User: The target is the bacterial peroxide operon regulator.

Target sequence: MALNKVFGNIFPMNNLENKKFFSNIKLTNARKSILDLLLDSKRPLSYEDIKNDIVMDKATFYRNITFFEEHKLINSFESNDKKRYFEIKDKEHLHFICDICSNIECIFEKPNFSLKNYKIENIILKGQCKDCNKNG

Starting binder: QRLRLLRRGRGNVYLFEDEDGNNYLAWMVRKLSPEEAEDADDDDDEWYLFRDPNGQRYRAARAALLAQ

Folding the sequences together gives this model.
Amino acid sequence: MALNKVFGNIFPMNNLENKKFFSNIKLTNARKSILDLLLDSKRPLSYEDIKNDIVMDKATFYRNITFFEEHKLINSFESNDKKRYFEIKDKEHLHFICDICSNIECIFEKPNFSLKNYKIENIILKGQCKDCNKNG
Amino acid sequence: QRLRLLRRGRGNVYLFEDEDGNNYLAWMVRKLSPEEAEDADDDDDEWYLFRDPNGQRYRAARAALLAQ
């Protein structure tokens, strides 16, 4: 929601940045509708979570997902239900998937390890969430 | 480059729009120190570090971010 649409200055931070500018993304109305849903969500969303809120078919949806992935705007991963889930990239985090209730949680704590020469795209933890692990 | 904040997502993600209607997605990293912002024209404003999808760094005044 925008109450005041005043333009402001945004600058590159270093002296050499005159050669690079803010990455432009081409947002069609279709892409913006997907992006708005991802921007509002507390959790990763699947196509099934989104389909009734957009006006496009499944093939078109996934073409736009590919666009977002290629421009490094979103993360995606597969959950226990074999569905792909999508989220806007944010600071590094892990996902916890509960085997009982199927909830997906974003965990903003980093693990105490690093893997040299690997490019890690997702870290997924599985087990019983706090609500399902009561008295256990 | 002149951008306006179109909306903020959850967390630190921001969607900007330029005067031509082009869109830009960026992530706020942290508030800048006075030394990092000392060459800014707005003396009384707070400045914040942003990164774009390619890791390029930018700064934006708090006033531009509160125009929403």

All structures and binding outcomes here are predictions from modeled complexes, not measurements. What do L3F, R57T and R59L do together?

Expert: They are predicted to be very harmful. In the starting binder, L3, R57 and R59 form backbone hydrogen bonds with target G8, M13 and F11, respectively, and L3 rests against target I10 and F22. The mutant cannot be placed reliably on the target, and no single swap can be blamed.

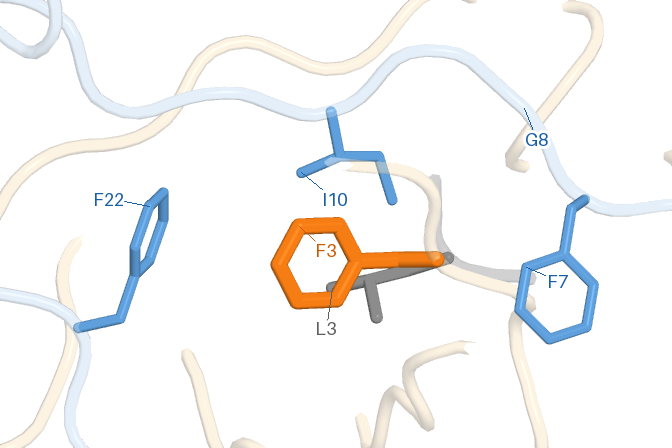
L3F beside target F7, G8, I10 and F22, with the old side chain gray, the new one orange and target residues blue. Dashes in these pictures mark polar contacts in a single prediction; the description keeps to bonds found in a majority of the models.

User: What about D18F alone?

Expert: A large loss is predicted. Binder D18, on strand 2, only grazes target F7, yet phenylalanine leaves no dependable binding mode. So slight a contact does not explain the result.

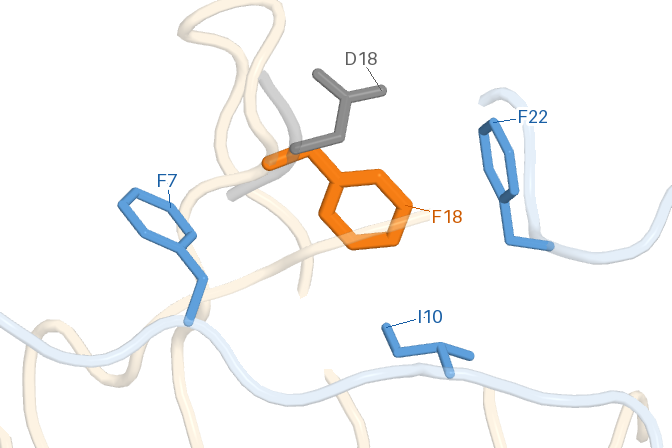
D18F with target F7, I10 and F22.

User: How do L6F, R10V and D18L fare?

Expert: This mutant is a much poorer predicted binder. Binder R10, on strand 1, bonds to the backbone of target L39 and lies along D40, S41 and K42, while binder L6 and D18 make little contact. The mutant's placement is uncertain, and any of the swaps could contribute.

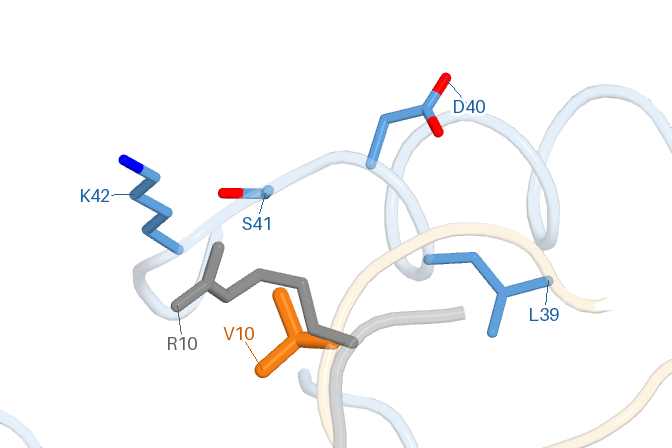
R10V with target L39, D40, S41 and K42.

User: And R10G by itself?

Expert: It is expected to reduce affinity, and no clear complex emerges. Glycine could in principle keep the backbone bond to target L39, but it has no side chain to lay along D40 through K42, and its flexibility may loosen the strand.

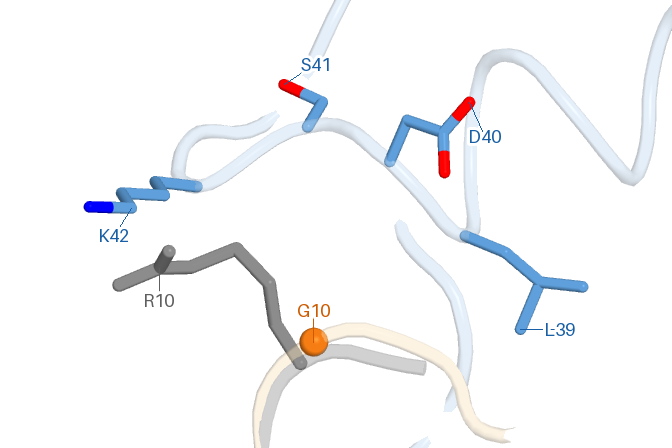
R10G beside target L39 through K42.

User: What does R4D do?

Expert: It is predicted to be deleterious. Binder R4 touches target F7 and the similarly charged K5, so an acid might look suitable, yet the mutant finds no convincing fit. Arginine's long packing surface may matter more than the repulsion.

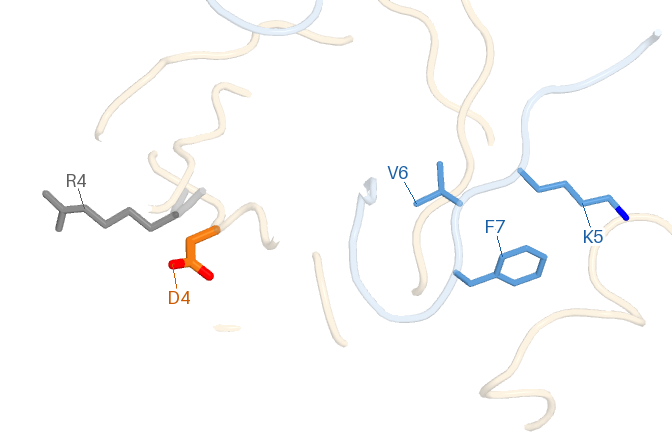
R4D with target K5, V6 and F7.

User: What happens with N23H?

Expert: It is expected to enhance affinity, and becomes the running best. Like asparagine, histidine on strand 3 pairs its backbone with target I25 and touches L27. Elsewhere, binder L15 gains target L27 and binder W27 gains target I88, while binder R4 leaves target K5. The ring may seat this region better against the target's nonpolar side chains.

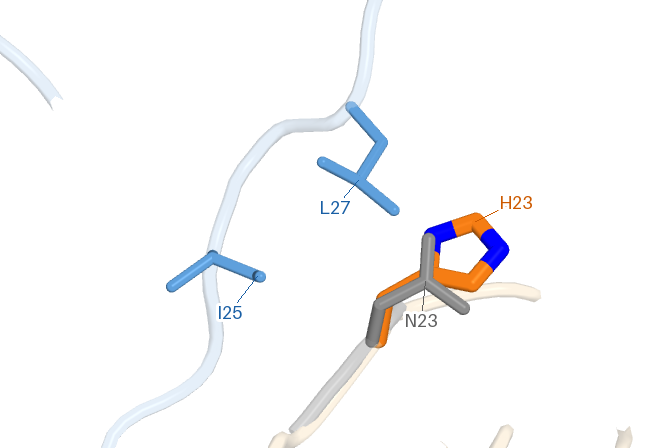
N23H with target I25 and L27.

User: And H23R at that same position?

Expert: That brings a large predicted loss, so H23 stays. The complex becomes too uncertain to tell whether contacts with target I25 and L27 survive. A long, charged side chain may suit this site less than compact asparagine or histidine.

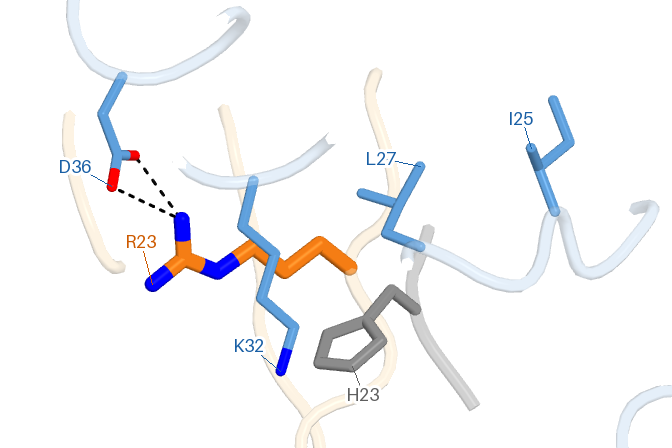
H23R with target I25, L27, K32 and D36.

User: What about G9N, R51E and R59I?

Expert: Together they are predicted to be strongly deleterious. Binder G9 and R51 merely brush target L39 and D90, respectively, whereas binder R59 covers target F11 and M13. Without a trustworthy model of the mutant, the cause remains open.

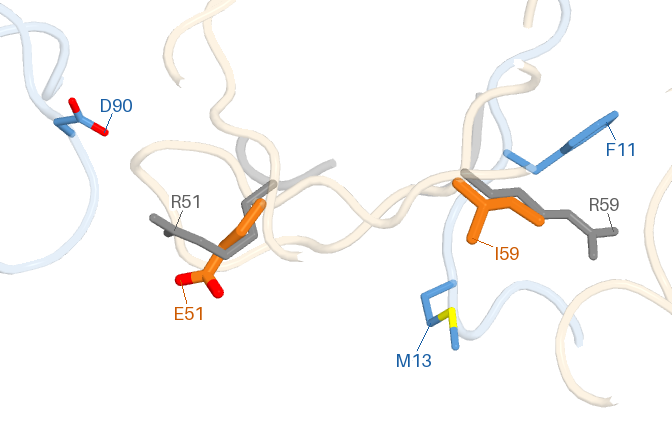
R59I and R51E with target F11, M13 and D90.

User: How about Y24H, P53D and R57F?

Expert: Affinity is expected to fall sharply. Binder Y24 lies against target F22, S23 and N24, binder P53 against target K72 and L73, and binder R57 against target M13. Three patches change at once, and the new contacts cannot be read reliably.

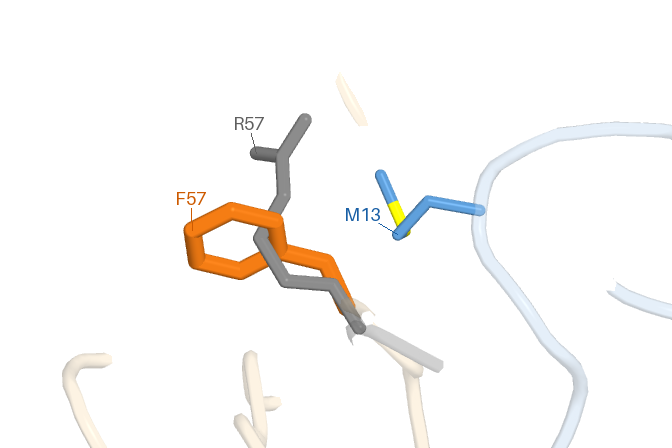
R57F beside target M13.

User: What comes of E17R, Q56E and R59V?

Expert: The mutant is a poorer predicted binder. Its V59 keeps the backbone bond and packing with target F11 but loses M13, perhaps because valine is too short. Binder positions 17 and 56 make little contact before or after. Binder Q1 also loses its backbone bond to target I10, and binder R2 and E19 leave target F7, so the cost may be shared.

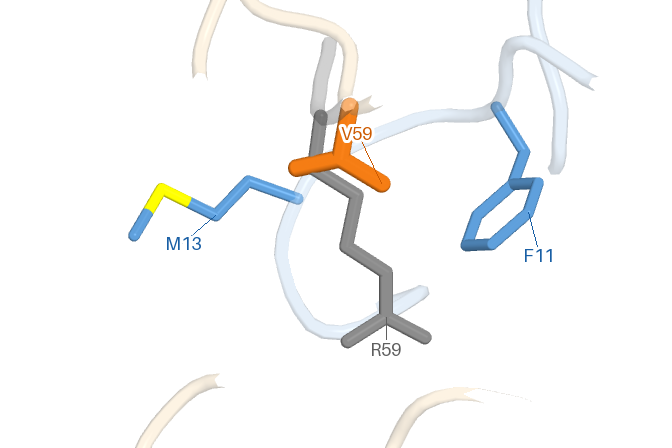
R59V with target F11 and M13.

User: And E19L, Y24F and A26D?

Expert: These are predicted to be neutral, and the running best is unchanged. The binder shifts: position 19 leaves target F7, while positions 24 and 26 trade target F22 for F21, which D26 only skims. Backbone bonds to target G8 and I10 disappear, but binder H23 gains a hydrogen bond to target L27 and binder L3 reaches target L16. The gains and losses plausibly cancel.

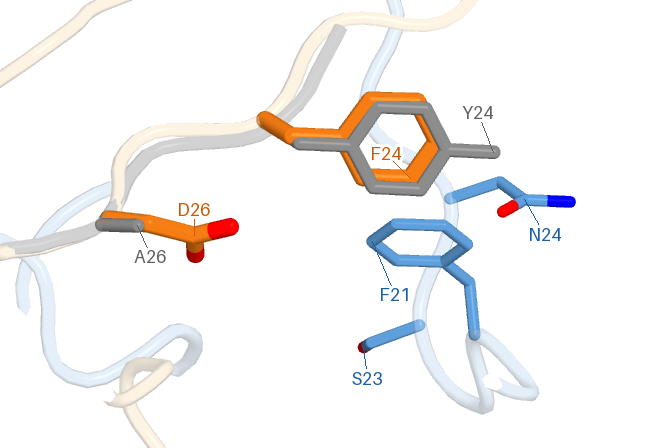
Y24F and A26D with target F21, S23 and N24, the old binder overlaid on the new pose.

User: What does L25A do alone?

Expert: It is predicted to be very harmful. Binder L25, on strand 3, nestles against target L35 and L73, and with alanine no clear binding mode remains. Trimming leucine to a methyl group probably leaves a gap in this hydrophobic cluster.

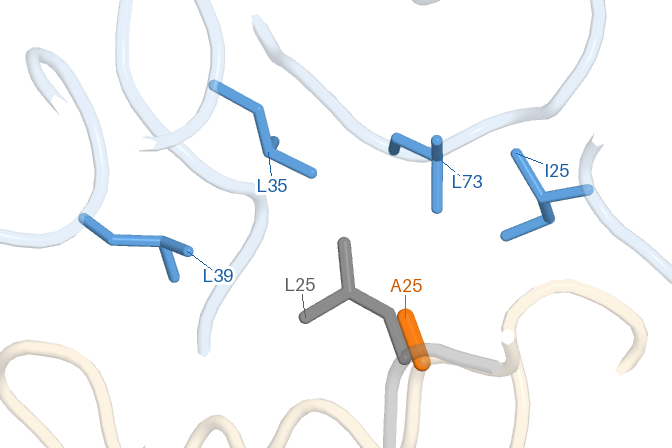
L25A with target I25, L35, L39 and L73.

User: What about G9I, W27Y and L32W?

Expert: A large predicted loss follows. Binder W27 lies against target I88 and K89 and hydrogen bonds to the K89 backbone, binder L32 meets target M13, and binder G9 hardly engages. Tyrosine may not reproduce tryptophan's reach, but the mutant's placement is unresolved and both other swaps add bulk.

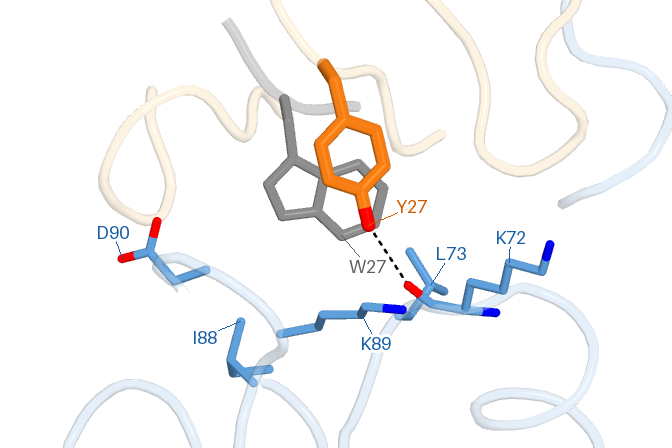
W27Y with target K72, L73, I88, K89 and D90.

User: How do V13L, E19I and W47Y fare?

Expert: They are expected to reduce affinity greatly. Binder V13 sits against target L39 and I88, binder E19 against target F7, and binder W47 against target F11. Leucine might crowd its site or tyrosine cover too little, but there is no credible complex to distinguish these ideas.

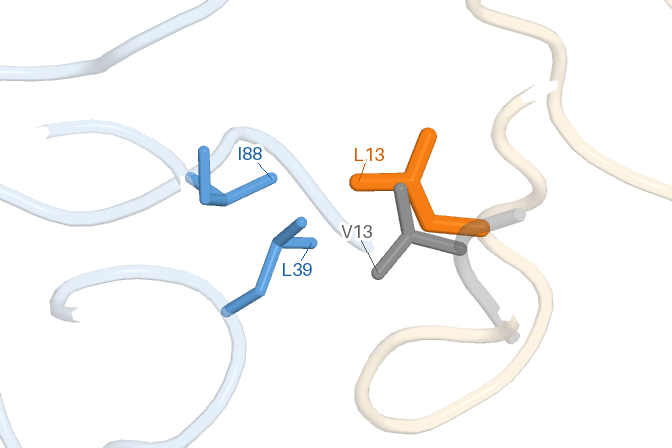
V13L with target L39 and I88.

User: What about G11H, A26L and R59M?

Expert: The combination is predicted to be beneficial, and joins H23 in the running best. Binder H11 reaches from a loop to target D90, where glycine made no lasting contact, while binder L26 loses alanine's contact with target F22. Binder M59 preserves the backbone bond to target F11 and the packing with F11 and M13, a nonpolar pair that should suit a long, uncharged side chain. No swap can take sole credit.

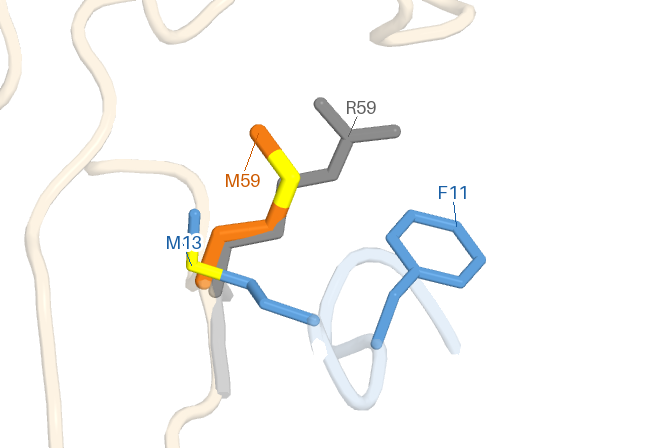
R59M with target F11 and M13.

User: And R10Y, N54D and A64P?

Expert: They are predicted to be harmful. Binder Y10 holds the backbone bond to target L39 but loses D40. Binder D54 trades hydrogen bonds with target S23 and K72 for a salt bridge to K72, and binder P64 leaves target I10. Binder L3 also loses its bond to target G8. The new contacts apparently fail to compensate.

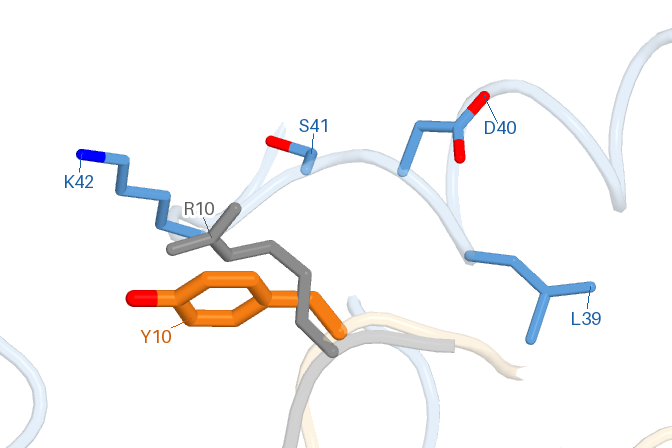
R10Y with target L39, D40, S41 and K42.

User: What do L5F, R10P and F16V do?

Expert: They give a poorer predicted binder. Binder F5 gains contacts with target L3 and I10, and binder V16 still touches target I10. However, binder P10 loses the backbone bond to target L39 and the packing with D40 and S41. Proline lacks an amide hydrogen, which could explain the missing bond, though its effect is not isolated.

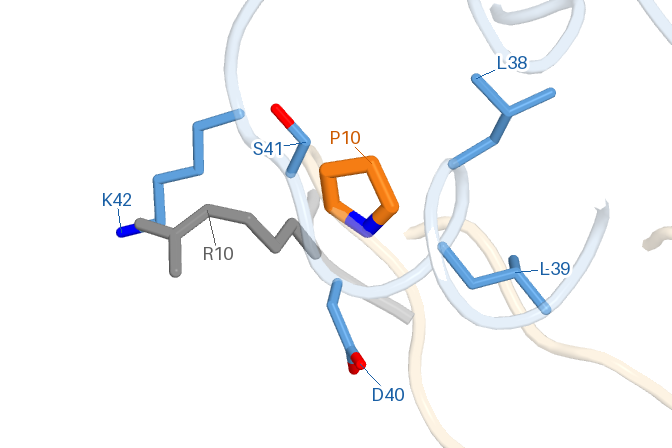
R10P beside target L38 through K42.

User: How does R10E do alone?

Expert: It is expected to reduce affinity. Glutamate keeps the backbone bond and the packing along target L39 through K42, and removes the like-charge pairing with K42. It may instead be repelled by target D40. Farther away, binder H23 exchanges its backbone bond with target I25 for one to S23, so the cause need not be local.

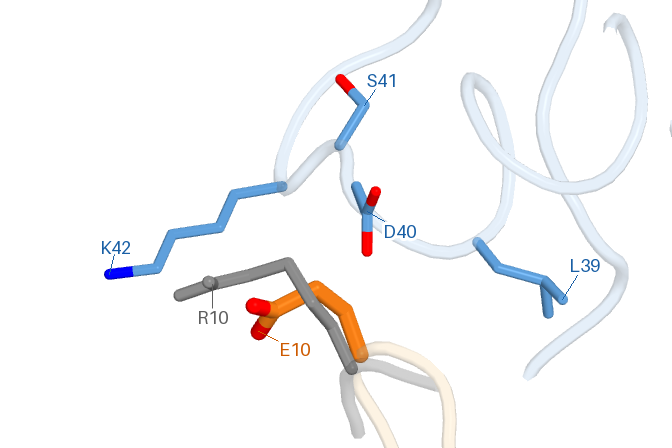
R10E with target L39, D40, S41 and K42.

User: What about V13A, P53S and A63S?

Expert: This mutant is a predicted gain and becomes the running best. Binder S53 gives up proline's contact with target L73 but keeps K72 and adds a hydrogen bond to the backbone of target H71. Binder A13 now only grazes target L39 and I88, while binder H11 gains I88. Position 63 stays off the interface, and binder L25 loses target L35. The new hydrogen bond may help, but the swaps are not separated.

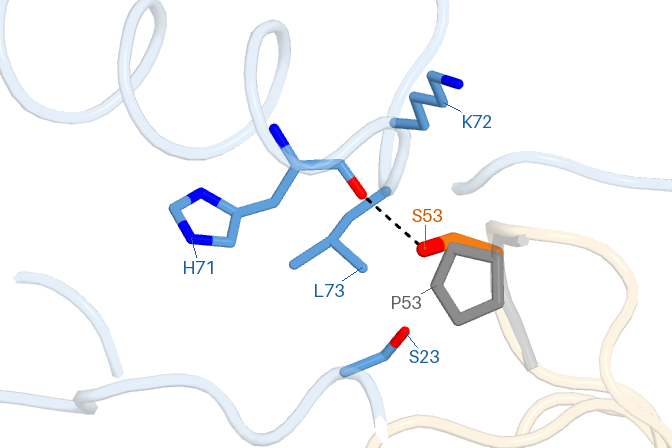
P53S with target S23, H71, K72 and L73.

User: Which design is best overall?

Expert: The one carrying G11H, V13A, N23H, A26L, P53S, R59M and A63S, a far better predicted binder than the start.

Final binder: QRLRLLRRGRHNAYLFEDEDGNHYLLWMVRKLSPEEAEDADDDDDEWYLFRDSNGQRYMAARSALLAQ

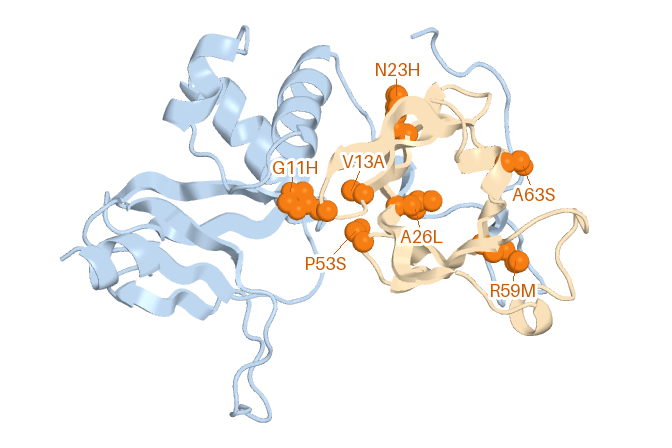
The whole final complex, with the target pale blue, the binder pale orange and side chains that differ from the start as orange spheres.

User: What does this target want from a binder?

Expert: The predictions favor backbone pairing supported by side-chain packing. Binder L3, R57, M59 and A61 pair with the target stretch from G8 to M13, binder H23 with target I25, and binder R10 with target L39. Binder R7 adds salt bridges to target D36 and D40, and binder W27 covers target L73, I88 and K89.

Single swaps give the clearest preferences: histidine over asparagine or arginine at binder position 23, leucine's hydrophobic bulk at 25, and arginine at 4 and 10 despite nearby target lysines. Combined swaps more tentatively favor histidine at 11, a small hydrogen-bond donor at 53 and a long, unbranched side chain at 59.

The predictions argue against shrinking binder L25, placing phenylalanine at 18, stripping the side chain from R10, or reversing the charge at 4 or 10 merely because a like charge sits nearby.